The starting design is a 124-residue nanobody (VHH) with no reliably predicted way of sitting on its target, a UPF0033 domain-containing protein from Pseudomonadota. All structures and swap outcomes here are computed by a prediction model, not measured.

Target: MFPSMTMIRLDLTGLKCPLPTLKTRKALQSLKAGERLEVCCTDPLAVIDIPNLIRETGDRVEIVDRSDRGILFLIEKTGQAG

Starting design: QVQLQESGGGLVQPGSSLRLSCAASGFNIENYHLHWVRQAPGKGPEWVSSINSDGDLTNYATSVKGRFSISRDNPSKTLYLQMNSLRPEDSAVYYCAAAKPKEGTYYRIKFEYRGQGTQVTVSS

Backbone model:
Amino acid sequence: MFPSMTMIRLDLTGLKCPLPTLKTRKALQSLKAGERLEVCCTDPLAVIDIPNLIRETGDRVEIVDRSDRGILFLIEKTGQAG
Amino acid sequence: QVQLQESGGGLVQPGSSLRLSCAASGFNIENYHLHWVRQAPGKGPEWVSSINSDGDLTNYATSVKGRFSISRDNPSKTLYLQMNSLRPEDSAVYYCAAAKPKEGTYYRIKFEYRGQGTQVTVSS
Repeated sequence: MFPSMTMIRLDLTGLKCPLPTLKTRKALQSLKAGERLEVCCTDPLAVIDIPNLIRETGDRVEIVDRSDRGILFLIEKTGQAG
Repeated sequence: QVQLQESGGGLVQPGSSLRLSCAASGFNIENYHLHWVRQAPGKGPEWVSSINSDGDLTNYATSVKGRFSISRDNPSKTLYLQMNSLRPEDSAVYYCAAAKPKEGTYYRIKFEYRGQGTQVTVSS
């Protein structure tokens, strides 16, 4: 009875600019509208670079957690990116 | 017998609140990330909310953020979803699911244990 659905996690901890942005962009290309991508980063520049990337693609992004363990982003693929 | 069982659904008016519970039996939830997923008739499944094993990291779909609150009580093996300001669009069968955290750079989350669902209907 549980419905079939896809939820994807991308662990970019330990990677530094420009790798988190490049790998996030690549992962977004495989998502369909409405699908969700969780991205975990430790590079402090990601707090600027990932939101900037997602603004360019027209998708949605939220910082879910920011701690000593890293930064967790939740990205939602929209149907009609700008 | 390993099972997740949801309860607390029902028929309510718009603006009402409901609290869903998901009781685990036959396994220990403390090492699992827990999730709520919903599916309305004729629609694809929609992820609603997640909570990590410790309960200190929560996230929500944009459609429910600010109205729904996920929590867990590991000693009682129970996951909760407090749903406030319910709308007709929230009408769905709500399912809970458990997934172990996986190591690796990129992976599809595997819902190892899955609930049977509880119906929530919001109608005037």

Residues are numbered sequentially along each chain, without an antibody numbering scheme. The starting design serves as the first running best.

Problem: If H33W were made, would you expect a stronger or weaker binder?

Solution: Weaker, by prediction. The swap enlarges a CDR1 histidine to tryptophan, but neither design settles on the target, so contacts cannot explain the drop.

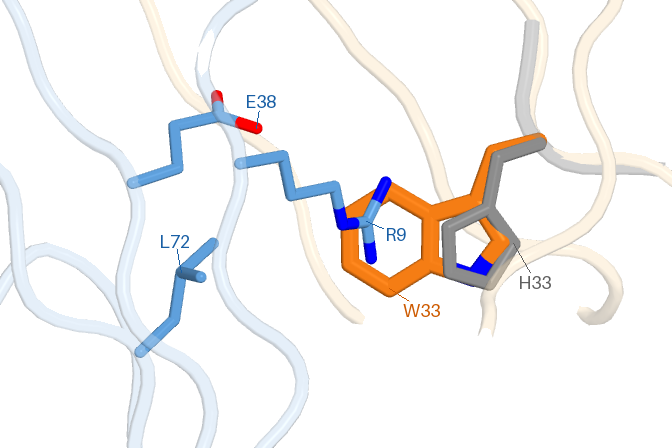
H33W near target Arg9, Glu38 and Leu72, with the old binder laid onto the new pose, the old side chain gray, the new one orange and target residues blue. Here and below, any dashes link polar atoms that lie close in one sampled model; the text goes by what most predictions agree on, which may be fewer bonds.

Problem: Is the T105K design predicted to outperform the running best?

Solution: No, it underperforms. A short, branched CDR3 threonine becomes a long, positive lysine, and the binder's placement stays uncertain.

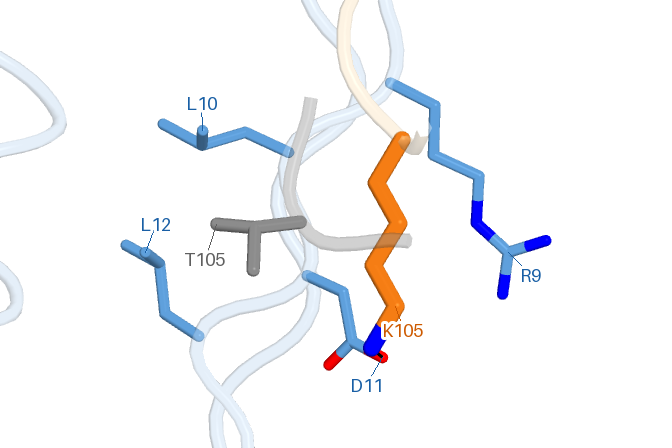
T105K beside target Arg9, Leu10, Asp11 and Leu12.

Problem: In which direction would R108F shift predicted affinity?

Solution: Downward. CDR3 trades a positive charge for an aromatic ring. With no dependable pose before or after, the cause remains open.

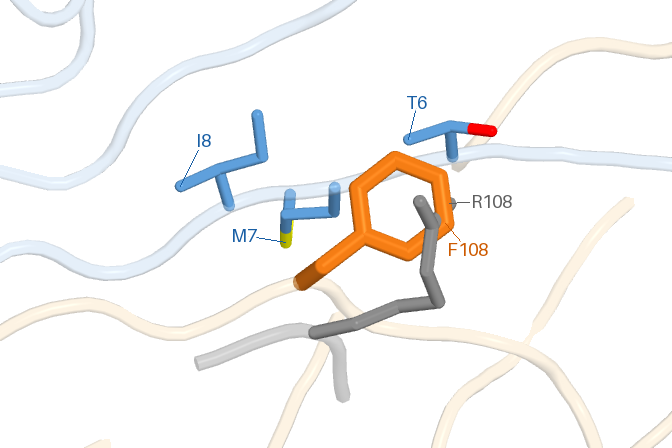
R108F with target Thr6, Met7 and Ile8.

Problem: Is A97N likely to hurt the interaction?

Solution: Yes, it is predicted to. A larger, polar side chain replaces alanine at the base of CDR3, and there is still no settled interface to interpret. The starting design stays.

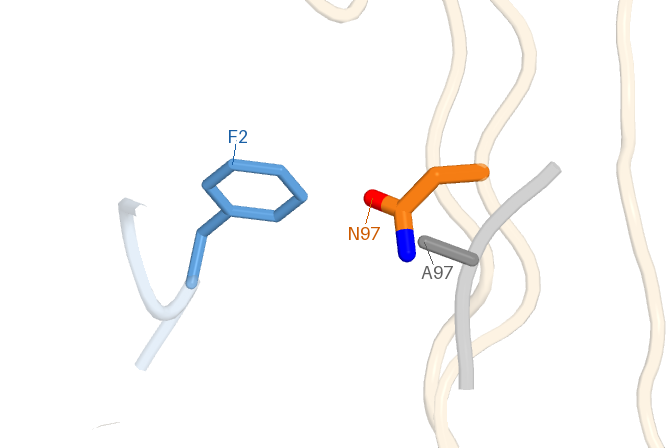
A97N with target Phe2.

Problem: Would the E103K design bind less or more avidly than the running best?

Solution: Far more avidly, in the model, and E103K is carried forward. Reversing this CDR3 charge gives the binder a well-defined pose, although its Lys103 makes no consistent target contact. Removing an unfavorable negative charge may matter, but direct contacts do not explain the gain.

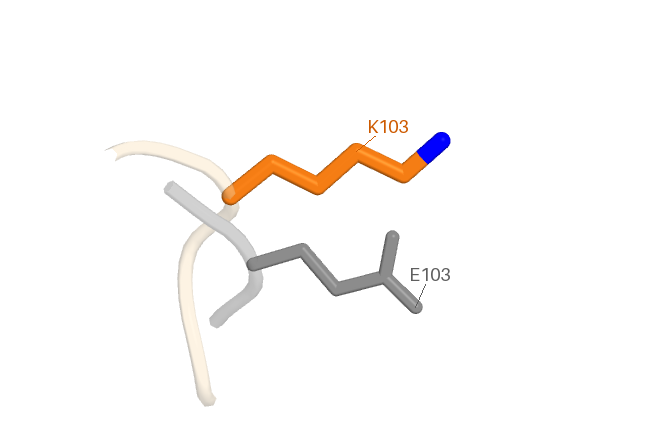
E103K, with no target residue near enough to draw.

Problem: Would you expect Y106D to make the binder stronger or weaker?

Solution: Much weaker, by prediction. In the running best, CDR3 Tyr106 rests against target Ile8 and Leu10 and hydrogen-bonds to Ser30 on a target helix. With aspartate, the pose becomes uncertain. A short, charged group probably suits these hydrophobic strand residues poorly.

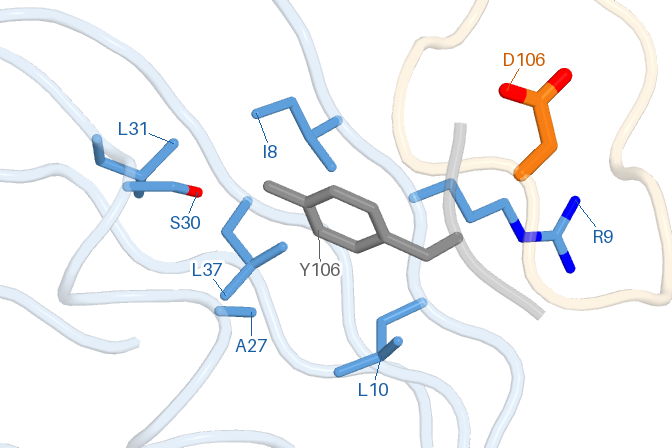
Y106D among target residues including Ile8, Leu10, Ala27 and Ser30.

Problem: Is it fair to expect the Y106Q design to outperform the running best?

Solution: No, it is predicted to underperform, though less severely than Y106D. Binder Gln106 still lies against target Ile8 and Leu10 but loses the hydrogen bond to Ser30. Being neutral and longer than aspartate, glutamine seems to replace part of what tyrosine supplies.

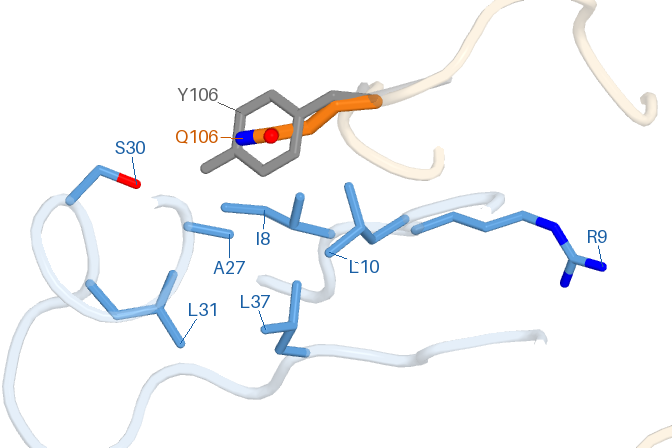
Y106Q among target residues including Ile8, Leu10, Ala27 and Ser30.

Problem: Which way would D56S move predicted affinity?

Solution: Sharply downward. CDR2 Asp56 only grazes target Arg69, yet serine leaves the binder without a reliable pose. Attraction between the opposite charges may contribute, but so slight a contact does not account for so large a loss.

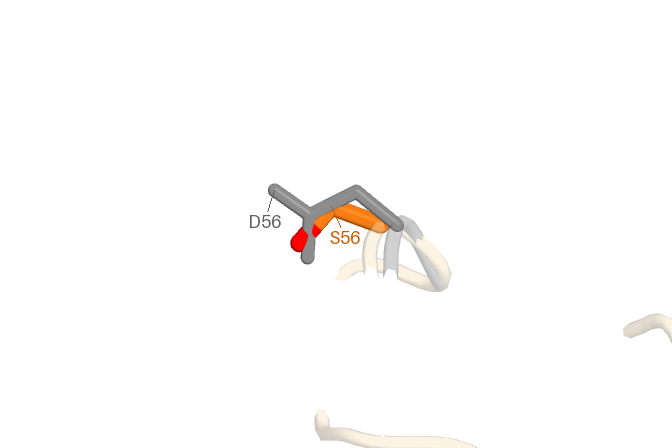
D56S laid onto the earlier design's pose, with no target residue near enough to draw.

Problem: Could you say whether I109V is likely to hurt the interaction?

Solution: Yes, the model says it hurts. Either residue at this CDR3 position lies against target Met7 and shares a backbone hydrogen bond with it. Elsewhere, however, binder Pro45, Thr62 and Thr105 lose backbone hydrogen bonds to target Arg36, Glu62 and Asp11, respectively. Trimming the side chain may loosen the fit beyond its own neighborhood.

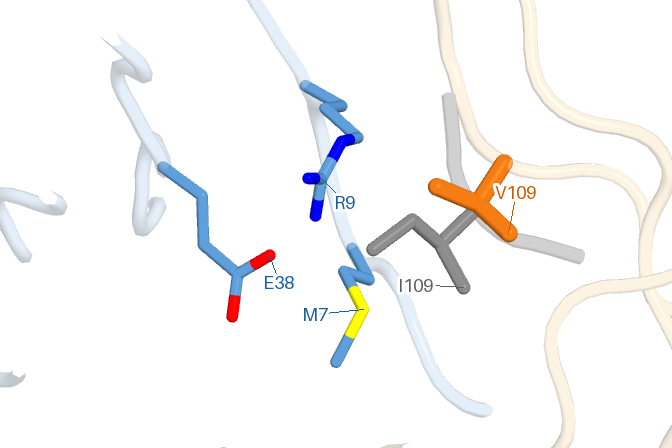
I109V beside target Met7, Arg9 and Glu38.

Problem: Should the T105E design bind less or more avidly than the running best?

Solution: Far less avidly, as computed. Binder Thr105 pairs its backbone with that of target Asp11, and with glutamate the pose is no longer dependable. Repulsion from Asp11 is plausible, but lysine also does poorly in the starting design, so charge may be only part of the reason.

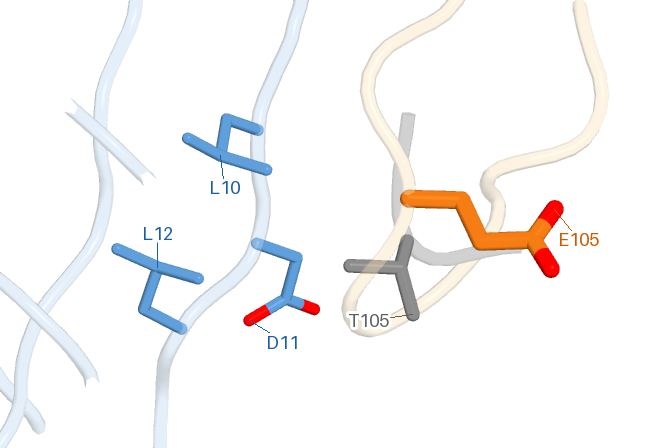
T105E beside target Leu10, Asp11 and Leu12.

Problem: If T105H were made, would you expect a stronger or weaker binder?

Solution: The prediction is much weaker. The pose that joins binder Thr105 to target Asp11 again becomes uncertain. Positive, negative and aromatic replacements all lose ground, which suggests that compact, branched threonine helps shape the backbone for pairing.

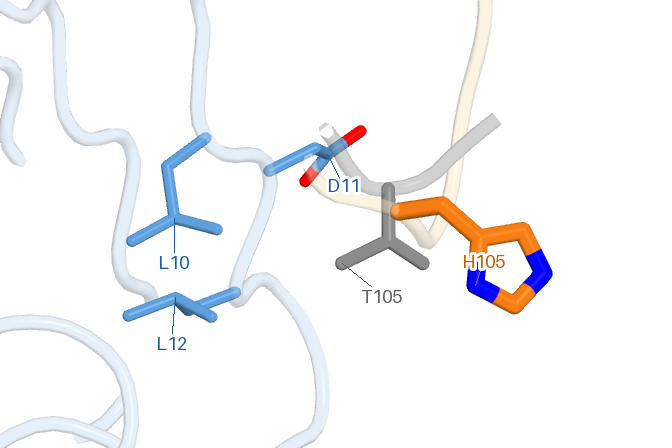
T105H beside target Leu10, Asp11 and Leu12.

Problem: Is the Y107D design predicted to outperform the running best?

Solution: No, it falls far short. CDR3 Tyr107 lies along target Arg9, their backbones hydrogen-bonded, whereas the aspartate design finds no settled placement. An opposite charge apparently cannot substitute for a broad ring against this arginine.

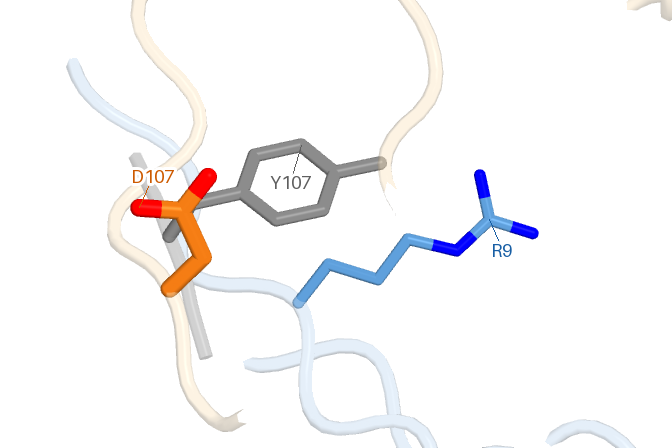
Y107D with target Arg9.

Problem: In which direction would H33W shift predicted affinity with E103K in place?

Solution: Upward, and H33W+E103K becomes the running best. Binder His33 has no consistent contact, while Trp33 presses against Arg9, Cys40 and Leu72 on the target's strands. The pose shifts, with binder His35 gaining a hydrogen bond to target Arg9 and binder Asp56 gaining one to target Ser67. Framework Gln39 and Pro45 give up contacts with target Pro3, Met5 and Arg36.

The large ring probably covers surface that histidine cannot reach. The same swap is unfavorable in the starting design, so its predicted value depends on the rest of the binder.

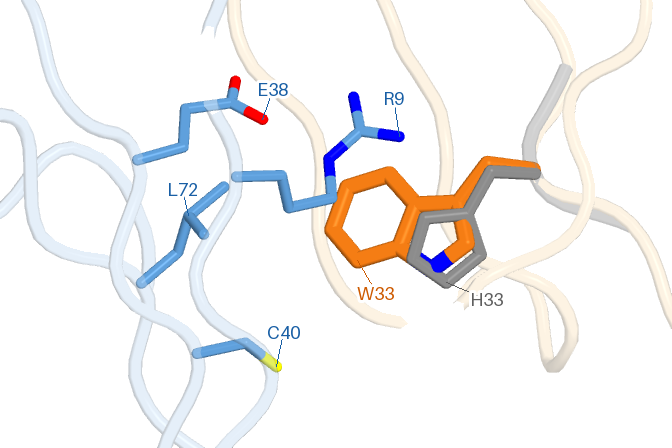
H33W with target Arg9, Glu38, Cys40 and Leu72, the old binder laid onto the new pose.

Problem: Is I109M likely to hurt the interaction?

Solution: Yes, and the predicted loss is large. Binder Met109 keeps the backbone bond and packing with target Met7 but loses isoleucine's contact with target Arg9. Binder His35 also loses its hydrogen bond to that arginine. Together with I109V, this suggests that both the size and the branching of isoleucine matter.

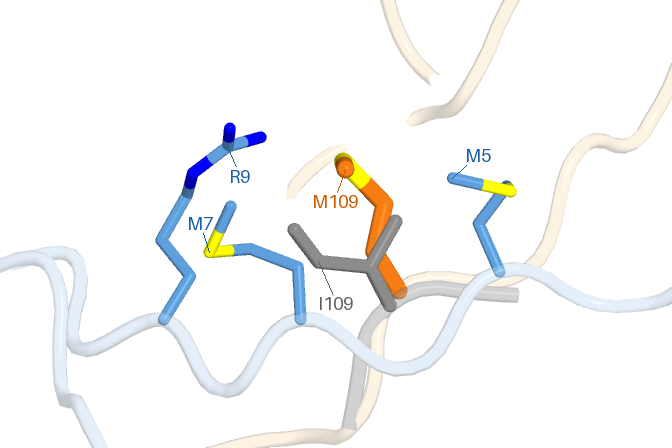
I109M beside target Met5, Met7 and Arg9.

Problem: Would the L57V design bind less or more avidly than the running best?

Solution: Far less avidly, in the model. CDR2 Leu57 nestles against target Asp65, Arg66, Gly70, Ile71 and Leu72, while valine merely brushes target Val64. The binder moves, gaining framework contacts through Pro45 and Trp47, but its Trp33 leaves target Cys40 and Leu72, and its His35 releases target Arg9. Leucine's extra reach probably anchors this side of the interface.

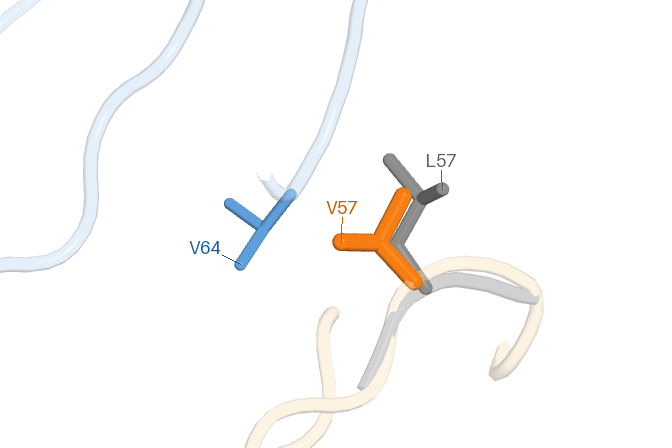
L57V with target Val64, the old binder laid onto the new pose.

Problem: Would you expect A99E to give a stronger or weaker binder?

Solution: Stronger, by prediction, and A99E joins the running best. CDR3 Ala99 has no lasting target contact, whereas glutamate forms a salt bridge with target Arg9. Binder Thr105 also regains its backbone bond to target Asp11. These gains appear to outweigh the loss of binder His35's bond to Arg9 and of binder Leu57's contact with target Leu72. Unlike Y107D, this swap offers the arginine a negative partner while keeping its aromatic neighbors.

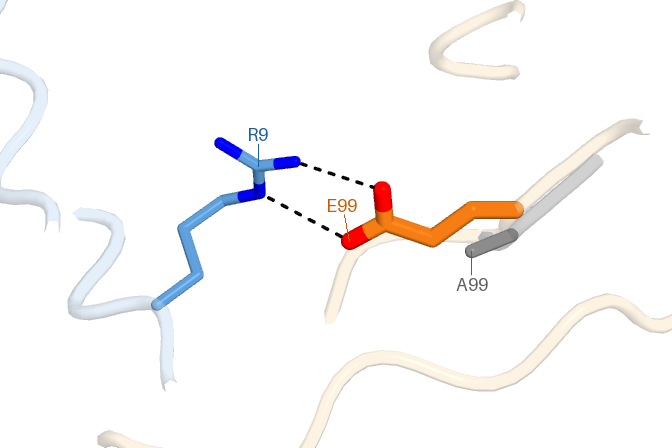
A99E with target Arg9.

Problem: Is it fair to expect the W33D design to outperform the running best?

Solution: No, it is predicted to do far worse. Binder Asp33 forms a salt bridge with target Arg9, replacing tryptophan's packing against Arg9, Cys40 and Leu72. Binder Asn59 now meets target Leu72, and binder Lys103 forms a salt bridge with target Asp11, but these do not compensate. With binder Glu99 already serving Arg9, more charge is probably worth less than the ring's coverage.

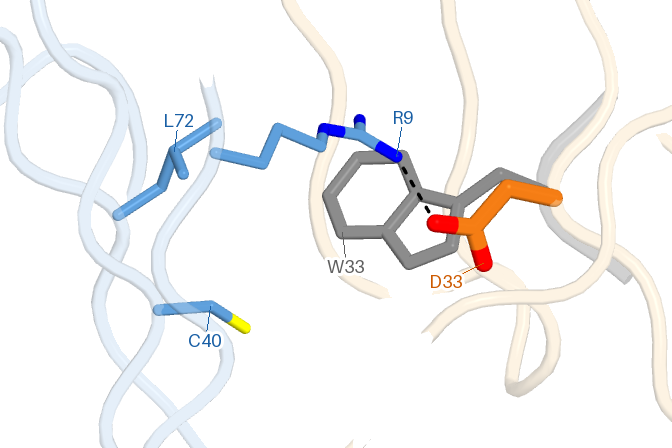
W33D beside target Arg9, Cys40 and Leu72.

Problem: Which way would T58G move predicted affinity?

Solution: Neither way; it stays about the same, and the swap is not kept. CDR2 Thr58 hydrogen-bonds to target Asp65 through both backbone and side chain. Glycine retains the backbone bond, suggesting that the hydroxyl adds little.

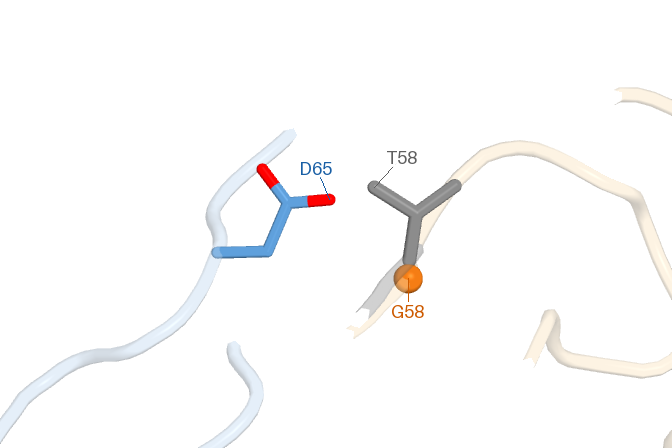
T58G with target Asp65.

The best design overall is H33W+A99E+E103K, which has a confidently modelled interface and is predicted to bind far better than the start.

Its sequence: QVQLQESGGGLVQPGSSLRLSCAASGFNIENYWLHWVRQAPGKGPEWVSSINSDGDLTNYATSVKGRFSISRDNPSKTLYLQMNSLRPEDSAVYYCAAEKPKKGTYYRIKFEYRGQGTQVTVSS

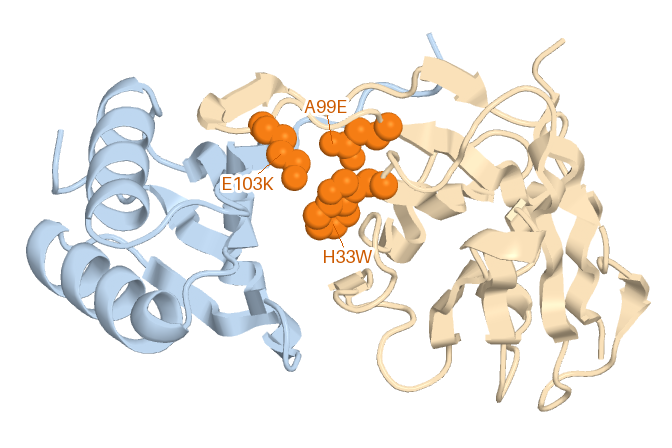
The whole complex, with the target pale blue, the binder pale orange and the H33W+A99E+E103K side chains as orange spheres.

Against this target, the predictions favor a CDR3 that pairs backbone to backbone with the stretch from target Met7 to Asp11. On the binder, that means compact Thr105, aromatic Tyr106 over target Ile8 and Leu10, aromatic Tyr107 along target Arg9, and branched Ile109 against target Met7 and Arg9. Lysine is preferred to glutamate at binder position 103, which ends up beside target Asp11 and Thr13, and binder Arg108 forms a salt bridge with target Glu35.

Around target Arg9, they favor both a broad ring at binder position 33, once Lys103 is present, and a negative side chain at 99. In CDR2, they favor Asp56 near target Ser67 and Arg69, and the full reach of Leu57, while Thr58's side chain appears dispensable. Framework Val37, Pro45, Trp47 and Tyr95 cover the target's hydrophobic N-terminal residues, though no swap tests them. The predictions argue against trading the interface rings for aspartate, enlarging binder Thr105, reshaping Ile109, or shortening Asp56 or Leu57.